# Editing a nanobody against a MoaD/ThiS family protein

The target is a MoaD/ThiS family protein from a Deltaproteobacteria bacterium.

Target sequence: MAIKIKALQPLSEKIGGNKLEMDWSGGTLGDLLSSLIKKNGPELEKELTGEDGSFAYLVSINGKVKRDISAPIQDGDEIFFFTPLGGG

Starting nanobody, numbered sequentially along the chain: QVQLVESGGGLVQAGGSLRLSCAASGFDFRIGLFYWYRQAPGKEREWVAAITARDDDPRYADSVKGRFTISRDNAKNTVYLQMNSLKPEDTAVYYCNVLLILPELQRRKYWGQGTQVTVSA

Here is the predicted structure of the unmutated complex.
Amino acid sequence: MAIKIKALQPLSEKIGGNKLEMDWSGGTLGDLLSSLIKKNGPELEKELTGEDGSFAYLVSINGKVKRDISAPIQDGDEIFFFTPLGGG
Amino acid sequence: QVQLVESGGGLVQAGGSLRLSCAASGFDFRIGLFYWYRQAPGKEREWVAAITARDDDPRYADSVKGRFTISRDNAKNTVYLQMNSLKPEDTAVYYCNVLLILPELQRRKYWGQGTQVTVSA
Repeated sequence: MAIKIKALQPLSEKIGGNKLEMDWSGGTLGDLLSSLIKKNGPELEKELTGEDGSFAYLVSINGKVKRDISAPIQDGDEIFFFTPLGGG
Repeated sequence: QVQLVESGGGLVQAGGSLRLSCAASGFDFRIGLFYWYRQAPGKEREWVAAITARDDDPRYADSVKGRFTISRDNAKNTVYLQMNSLKPEDTAVYYCNVLLILPELQRRKYWGQGTQVTVSA
């Protein structure tokens, strides 16, 4: 099973590209975020969050913005990381 | 109240082994991203190993690969660090750390008080 992850600079530099496929064994948005941070290390954590722990990015799943970390991520889903100011 | 309590540190000769434990409470263990960190005297704290409660894909710092194994027991809410082939340079205070991603995309980190590991030549 796999998912697609999309991001723009500077985040794309921390995850290995603007578009990538990732093996996915099931879970939630929270599980995905924890897995990405574990795999890519502290540089990704620092890019995703500020010192106070707030996230600098919004996340969409198949084009729908999700704020609930319990949102399921399914086989074939497309996950896009973007900033609140980037669409401006 | 989130609590992490490390145990299992001690004095061991080079080449020996120790197993550290980190007992966790006060949060849902299943959502945790767990780390072991260490800090030698006069040095900055460095990460050693990482595991989540859901997957079996642990990660290691290069300096400990092949010698250390991180694991967890979800039923006991406990993370372990098995340290084999210990070297004097492994001497440090070892800290358990958990990173939580909470509702509304809030990241929190919590630390234990640490357990001393001393490896004699």

All structures and binding outcomes here are predictions from computer-modelled interfaces, not measurements.

## I51L and T52V

The candidate with I51L and T52V was predicted to bind far more weakly than the starting design, the first reference. Ile51 and Thr52, in CDR2, had only grazed target Lys38. The edited nanobody could not be placed reliably on the target, so neither the cause nor the responsible edit was identified.

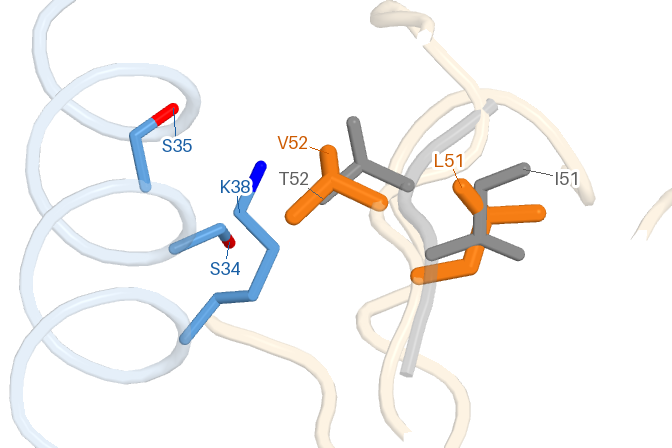
I51L and T52V near target Ser34, Ser35 and Lys38, with old side chains gray, new ones orange and target residues blue. These views use one predicted model apiece and draw its polar contacts as dashes; the description keeps to bonds found in a majority of the models.

## L33I

With L33I, predicted binding was far weaker. The binder's Leu33, in CDR1, had packed against Ser34, Ile37 and Lys38 of a target helix, but the isoleucine version had no dependable binding orientation. Isoleucine is equally large and hydrophobic but branches closer to the backbone, suggesting that shape mattered here.

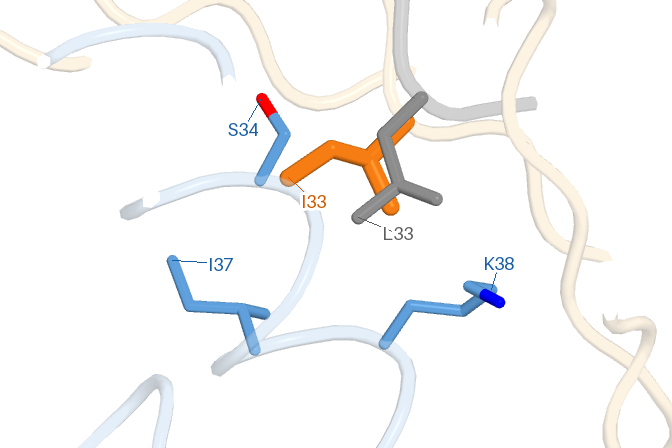
L33I beside target Ser34, Ile37 and Lys38.

## I101A

I101A was predicted to bind far more weakly. Ile101, in CDR3, had rested against target Leu33 and Phe55. Alanine may have left too much of that hydrophobic surface uncovered, although no trustworthy complex emerged to confirm this.

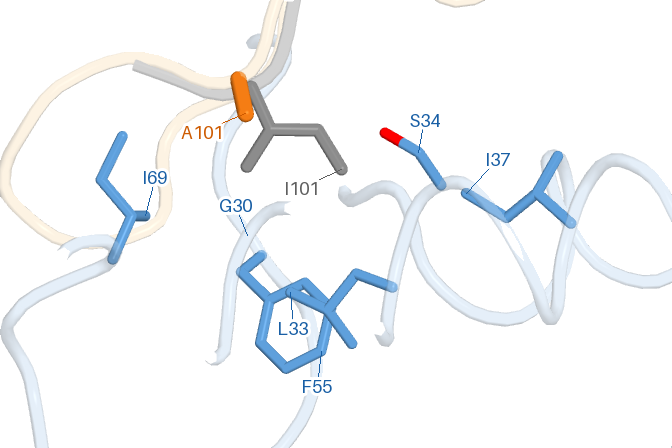
I101A with target Leu33, Phe55 and their neighbors.

## I51T

The I51T candidate was also predicted to bind far more weakly. Its placement was uncertain, and the marginal contact between Ile51 and target Lys38 did not explain so large a loss.

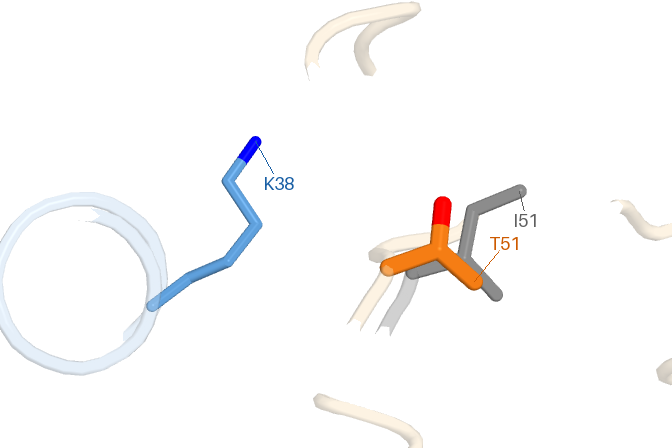
I51T near target Lys38.

## I101L and L102Y

Together, I101L and L102Y gave far weaker predicted binding. The first reshaped the side chain lying against target Leu33 and Phe55, while the second put an aromatic ring where CDR3 had brushed target Ile69. No reliable complex was obtained, and either edit could have been responsible. The starting design remained the reference.

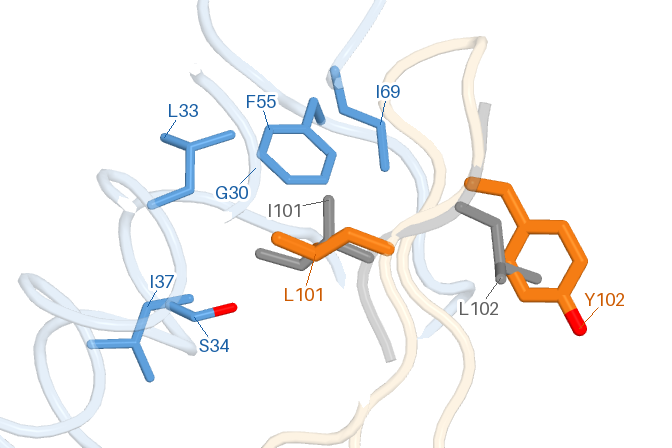
I101L and L102Y with target Leu33, Phe55 and Ile69.

## R107L

R107L was predicted to bind more tightly and became the reference. Arg107, in CDR3, had formed a salt bridge with target Glu45, hydrogen-bonded to Thr49 and the Gly50 backbone, and packed against Thr49 and Gly53. Leucine gave up those side-chain polar bonds and lay against Thr49 and Phe55, preserving the backbone hydrogen bond with Gly53.

Nearby, binder Tyr35 gained a hydrogen bond to Glu45, Gln106 met target Ser54, and Ile101 exchanged target Phe55 for Ser34, which binder Leu33 left. Removing the long, charged arginine may have let the interface settle more favorably.

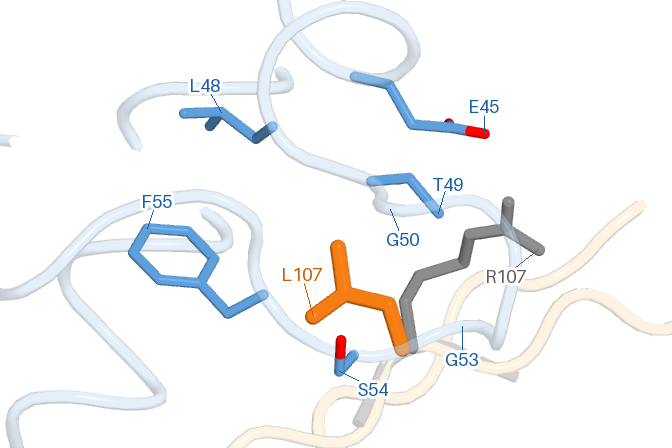
R107L among target Glu45, Thr49, Gly53 and Phe55.

## D57S

D57S was predicted to bind more weakly than the new reference. Both residues at this CDR2 position made a backbone hydrogen bond to target Lys38, so the direct contacts did not account for the difference. Aspartate's negative charge plausibly helped near target Lys38 and Lys39.

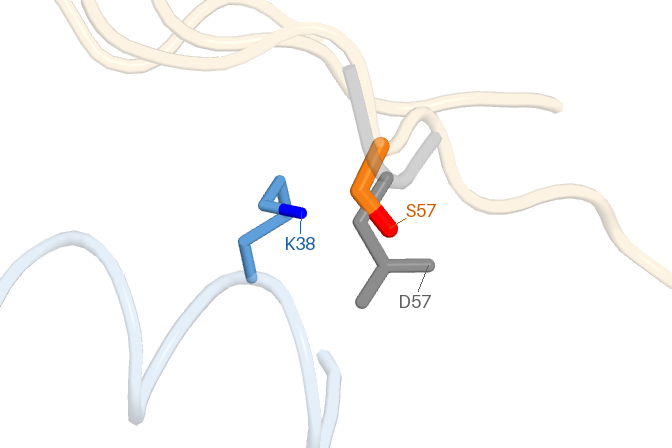
D57S beside target Lys38.

## L107S

Predicted binding was essentially unchanged by L107S, and Leu107 stayed. Serine lost the packing against target Thr49 and Phe55, but kept the backbone bond with Gly53 and added another hydrogen bond to that residue's backbone. Binder Ile101 returned to Phe55, and Gln106 hydrogen-bonded to target Ser54. Since a small polar residue served about as well, the earlier gain probably owed more to removing arginine than to leucine's hydrophobicity.

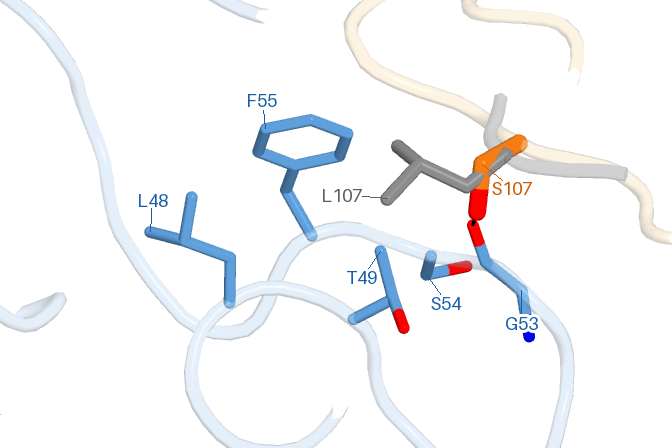
L107S with target Thr49, Gly53 and Phe55.

## A50L and I51R

The candidate carrying A50L and I51R was predicted to bind about as tightly as the reference and was not kept. In CDR2, Leu50 packed against target Lys38 and Gly41, whereas alanine had scarcely reached Lys38. Arg51 remained peripheral. Binder Asp57 gained a salt bridge to Lys38, but Leu99 lost target Ile37 and Arg59 lost its packing on target Lys39, so gains and losses may have cancelled. Tolerance of arginine in this pair showed that isoleucine was not indispensable at position 51.

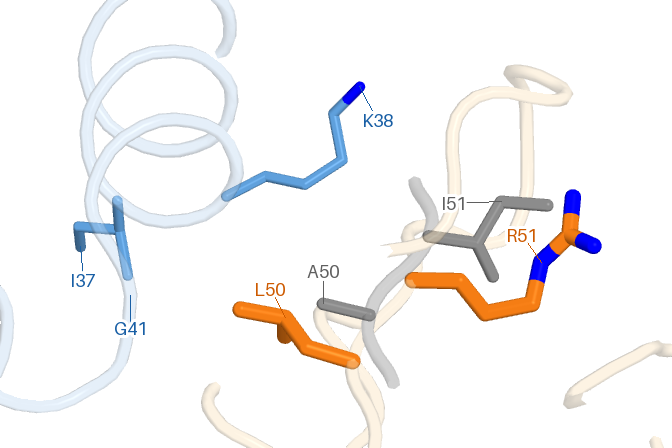
A50L and I51R near target Ile37, Lys38 and Gly41.

## L33S

L33S made predicted binding far weaker. The binder's leucine had covered target Ile37 and Lys38, whereas serine offered only a hydrogen bond to Ser34. The bond from binder Tyr35 to target Glu45 also disappeared, as did one from Arg59 to the target's Lys39 backbone. Taken with L33I, this suggested that the helix called for both leucine's nonpolar bulk and its shape.

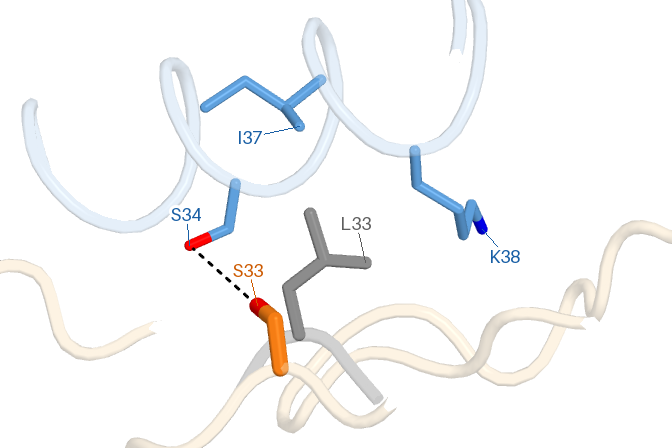
L33S against target Ser34, Ile37 and Lys38.

## Y35K and L105M

Combining Y35K with L105M produced a candidate predicted to bind more tightly, and both edits entered the reference. In CDR1, Lys35 replaced tyrosine's hydrogen bond to target Glu45 with a salt bridge, while binder Lys109 stopped packing against that glutamate. In CDR3, Met105 kept leucine's backbone bond with target Phe55 and its packing against Phe55, Arg67 and Ile69, and also reached Leu29. Charge pairing and methionine's longer, flexible side chain were both plausible benefits, but their contributions were not separated.

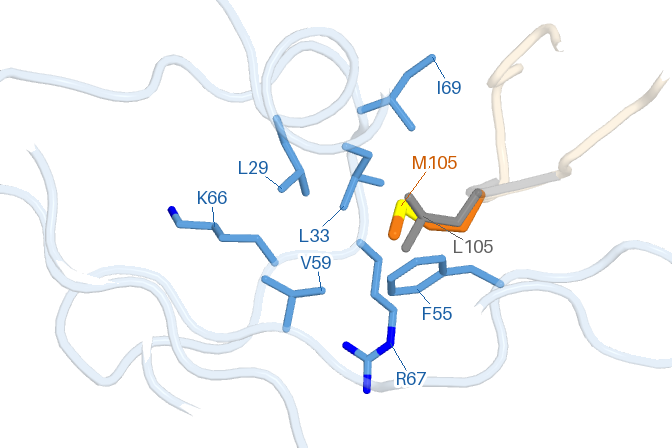
L105M among target Leu29, Phe55, Arg67 and Ile69.

## L99F, I101P and K109S

The CDR3 edits L99F, I101P and K109S were together predicted to bind more tightly, and all were carried forward. Phe99 presented a broader face to target Ile37 and Glu45, the residues leucine had touched. Pro101 lay against target Gly30 and Ile69, where isoleucine had contacted Leu33 and Ser34. Ser109 replaced a salt bridge to Glu45 with a hydrogen bond.

Elsewhere, binder Leu33 regained target Ser34, Met105 reached Asp68, and Leu107 reached Leu48. Proline may have steadied the loop in a closer fit, which alanine would not have done, but no single edit could be credited.

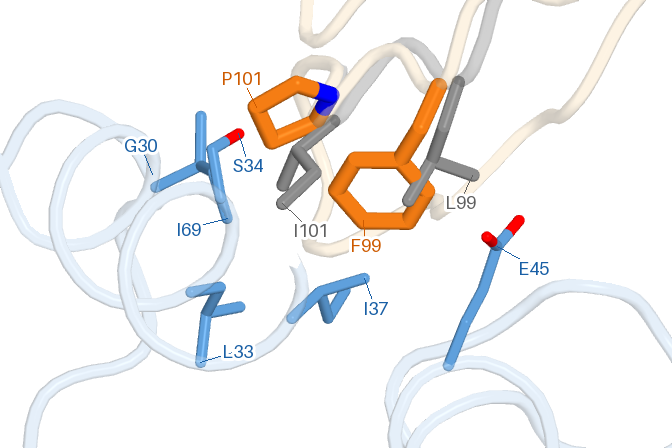
I101P and L99F with target Gly30, Ile37, Glu45 and Ile69.

## T52R and L107F

The pair T52R and L107F was predicted to bind far more weakly, despite forming new contacts. Thr52 had only skimmed target Ser34 and Lys38. Arginine packed against both and against Ser35, hydrogen-bonded to Ser35, and formed a salt bridge with Asp31. Phe107 kept Thr49, Phe55 and the Gly53 backbone bond, trading target Leu48 for Leu33 and Ile69.

However, binder Arg54 lost its packing on Asp31, Met105 left Asp68, and Ser109 lost its bond to Glu45. One or both larger side chains may have crowded the interface.

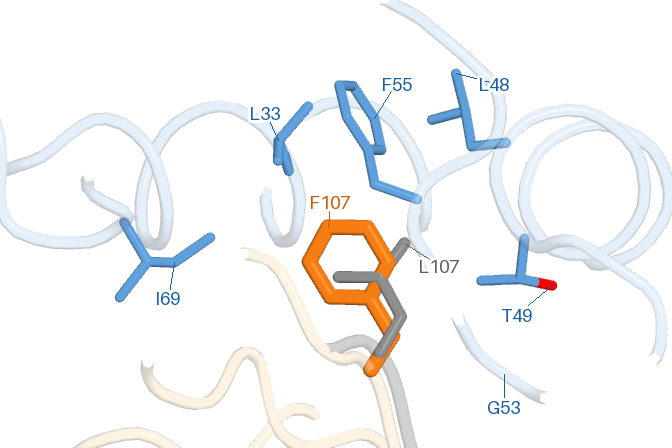
L107F among target Leu33, Thr49, Phe55 and Ile69.

## R59M

R59M left predicted binding about the same and was not adopted. Arg59, in CDR2, had packed against target Lys38 and Lys39, with its positive charge close to the latter. Methionine kept only the Lys38 contact, so relief of repulsion may have offset the lost packing.

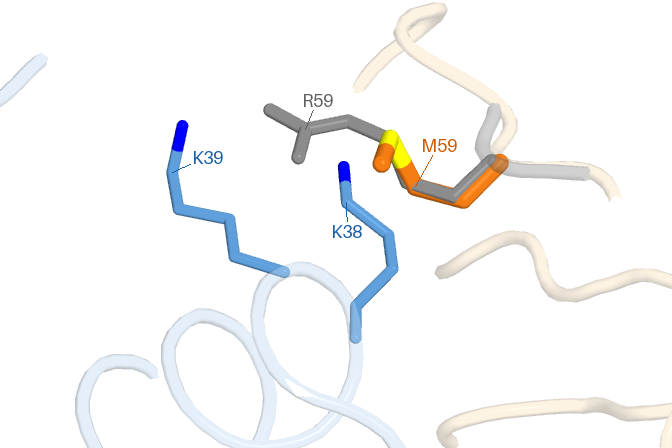
R59M beside target Lys38 and Lys39.

## R59K

R59K was likewise predicted to bind about as tightly as the reference, which kept Arg59. Lysine retained the positive charge but, like methionine, packed only against target Lys38. Charge therefore seemed to matter little among these long side chains.

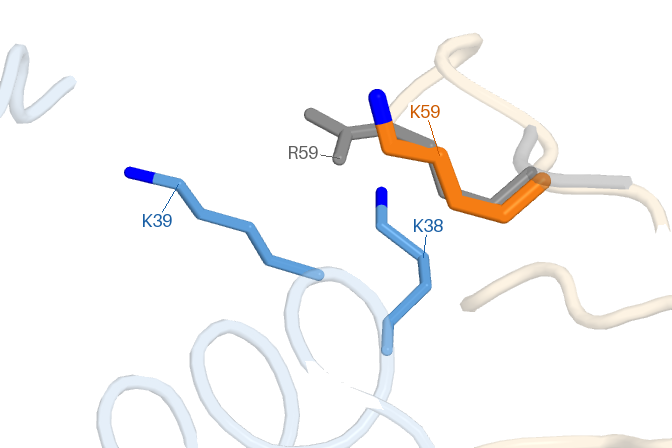
R59K beside target Lys38 and Lys39.

## A50S

A50S made no appreciable difference to predicted binding, and Ala50 was retained. Both small residues sat at the fringe of target Lys38, and the added hydroxyl found no partner on the target.

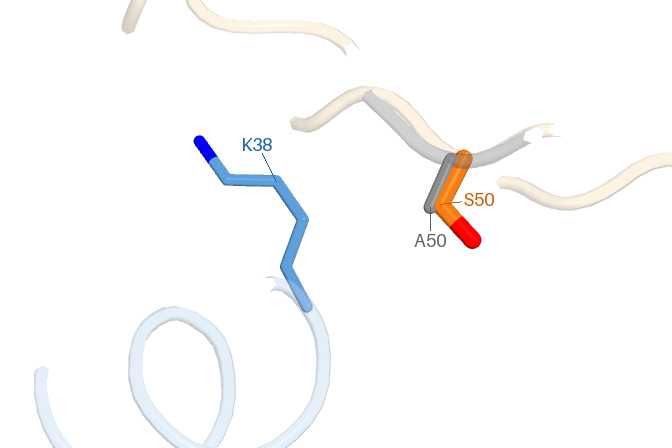
A50S near target Lys38.

## The resulting design

The best design carried Y35K, L99F, I101P, L105M, R107L and K109S. It had a confidently modelled interface and was predicted to bind far more tightly than the starting nanobody.

Final sequence: QVQLVESGGGLVQAGGSLRLSCAASGFDFRIGLFKWYRQAPGKEREWVAAITARDDDPRYADSVKGRFTISRDNAKNTVYLQMNSLKPEDTAVYYCNVFLPLPEMQLRSYWGQGTQVTVSA

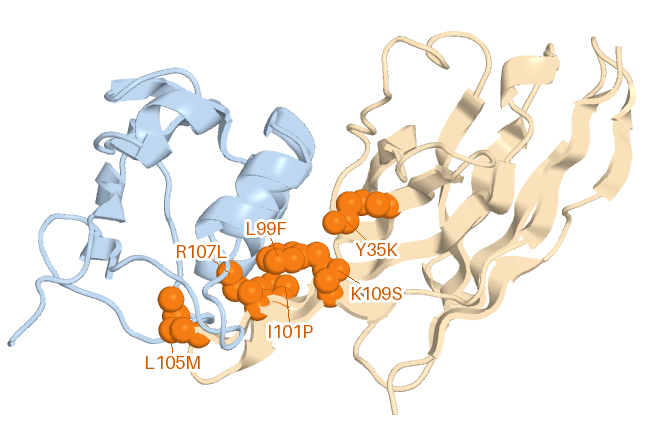
The whole final complex, with the target pale blue, the binder pale orange and the changed side chains as orange spheres.

## What the predictions favor against this target

The predictions favored nonpolar cover for the target helix around Ile37, with leucine at binder position 33 and Phe99 alongside. In CDR3, they favored Pro101 against target Gly30 and Ile69, and flexible, hydrophobic Met105 against Leu29, Phe55 and Ile69. Backbone bonds from positions 105 and 107 to target Phe55 and Gly53 appeared to anchor the loop, and either leucine or serine suited position 107.

Complementary polar groups completed the modelled interface. Binder Lys35 and Ser109 met target Glu45, Arg54 paired with Asp31, and Asp55 paired with Lys38, while Asp57 bridged to both Lys38 and Lys39. The residues at 35, 99, 101, 105 and 109 were favored as parts of combined edits. Positions 50 and 59 tolerated the alternatives tried.

The predictions argued against isoleucine or serine at binder position 33, threonine at 51, serine at 57, alanine at 101 and arginine at 107. They also disfavored the pairs I51L with T52V, I101L with L102Y, and T52R with L107F. Overall, they favored side chains that fitted alongside their neighbors over bulk that simply touched more of the target.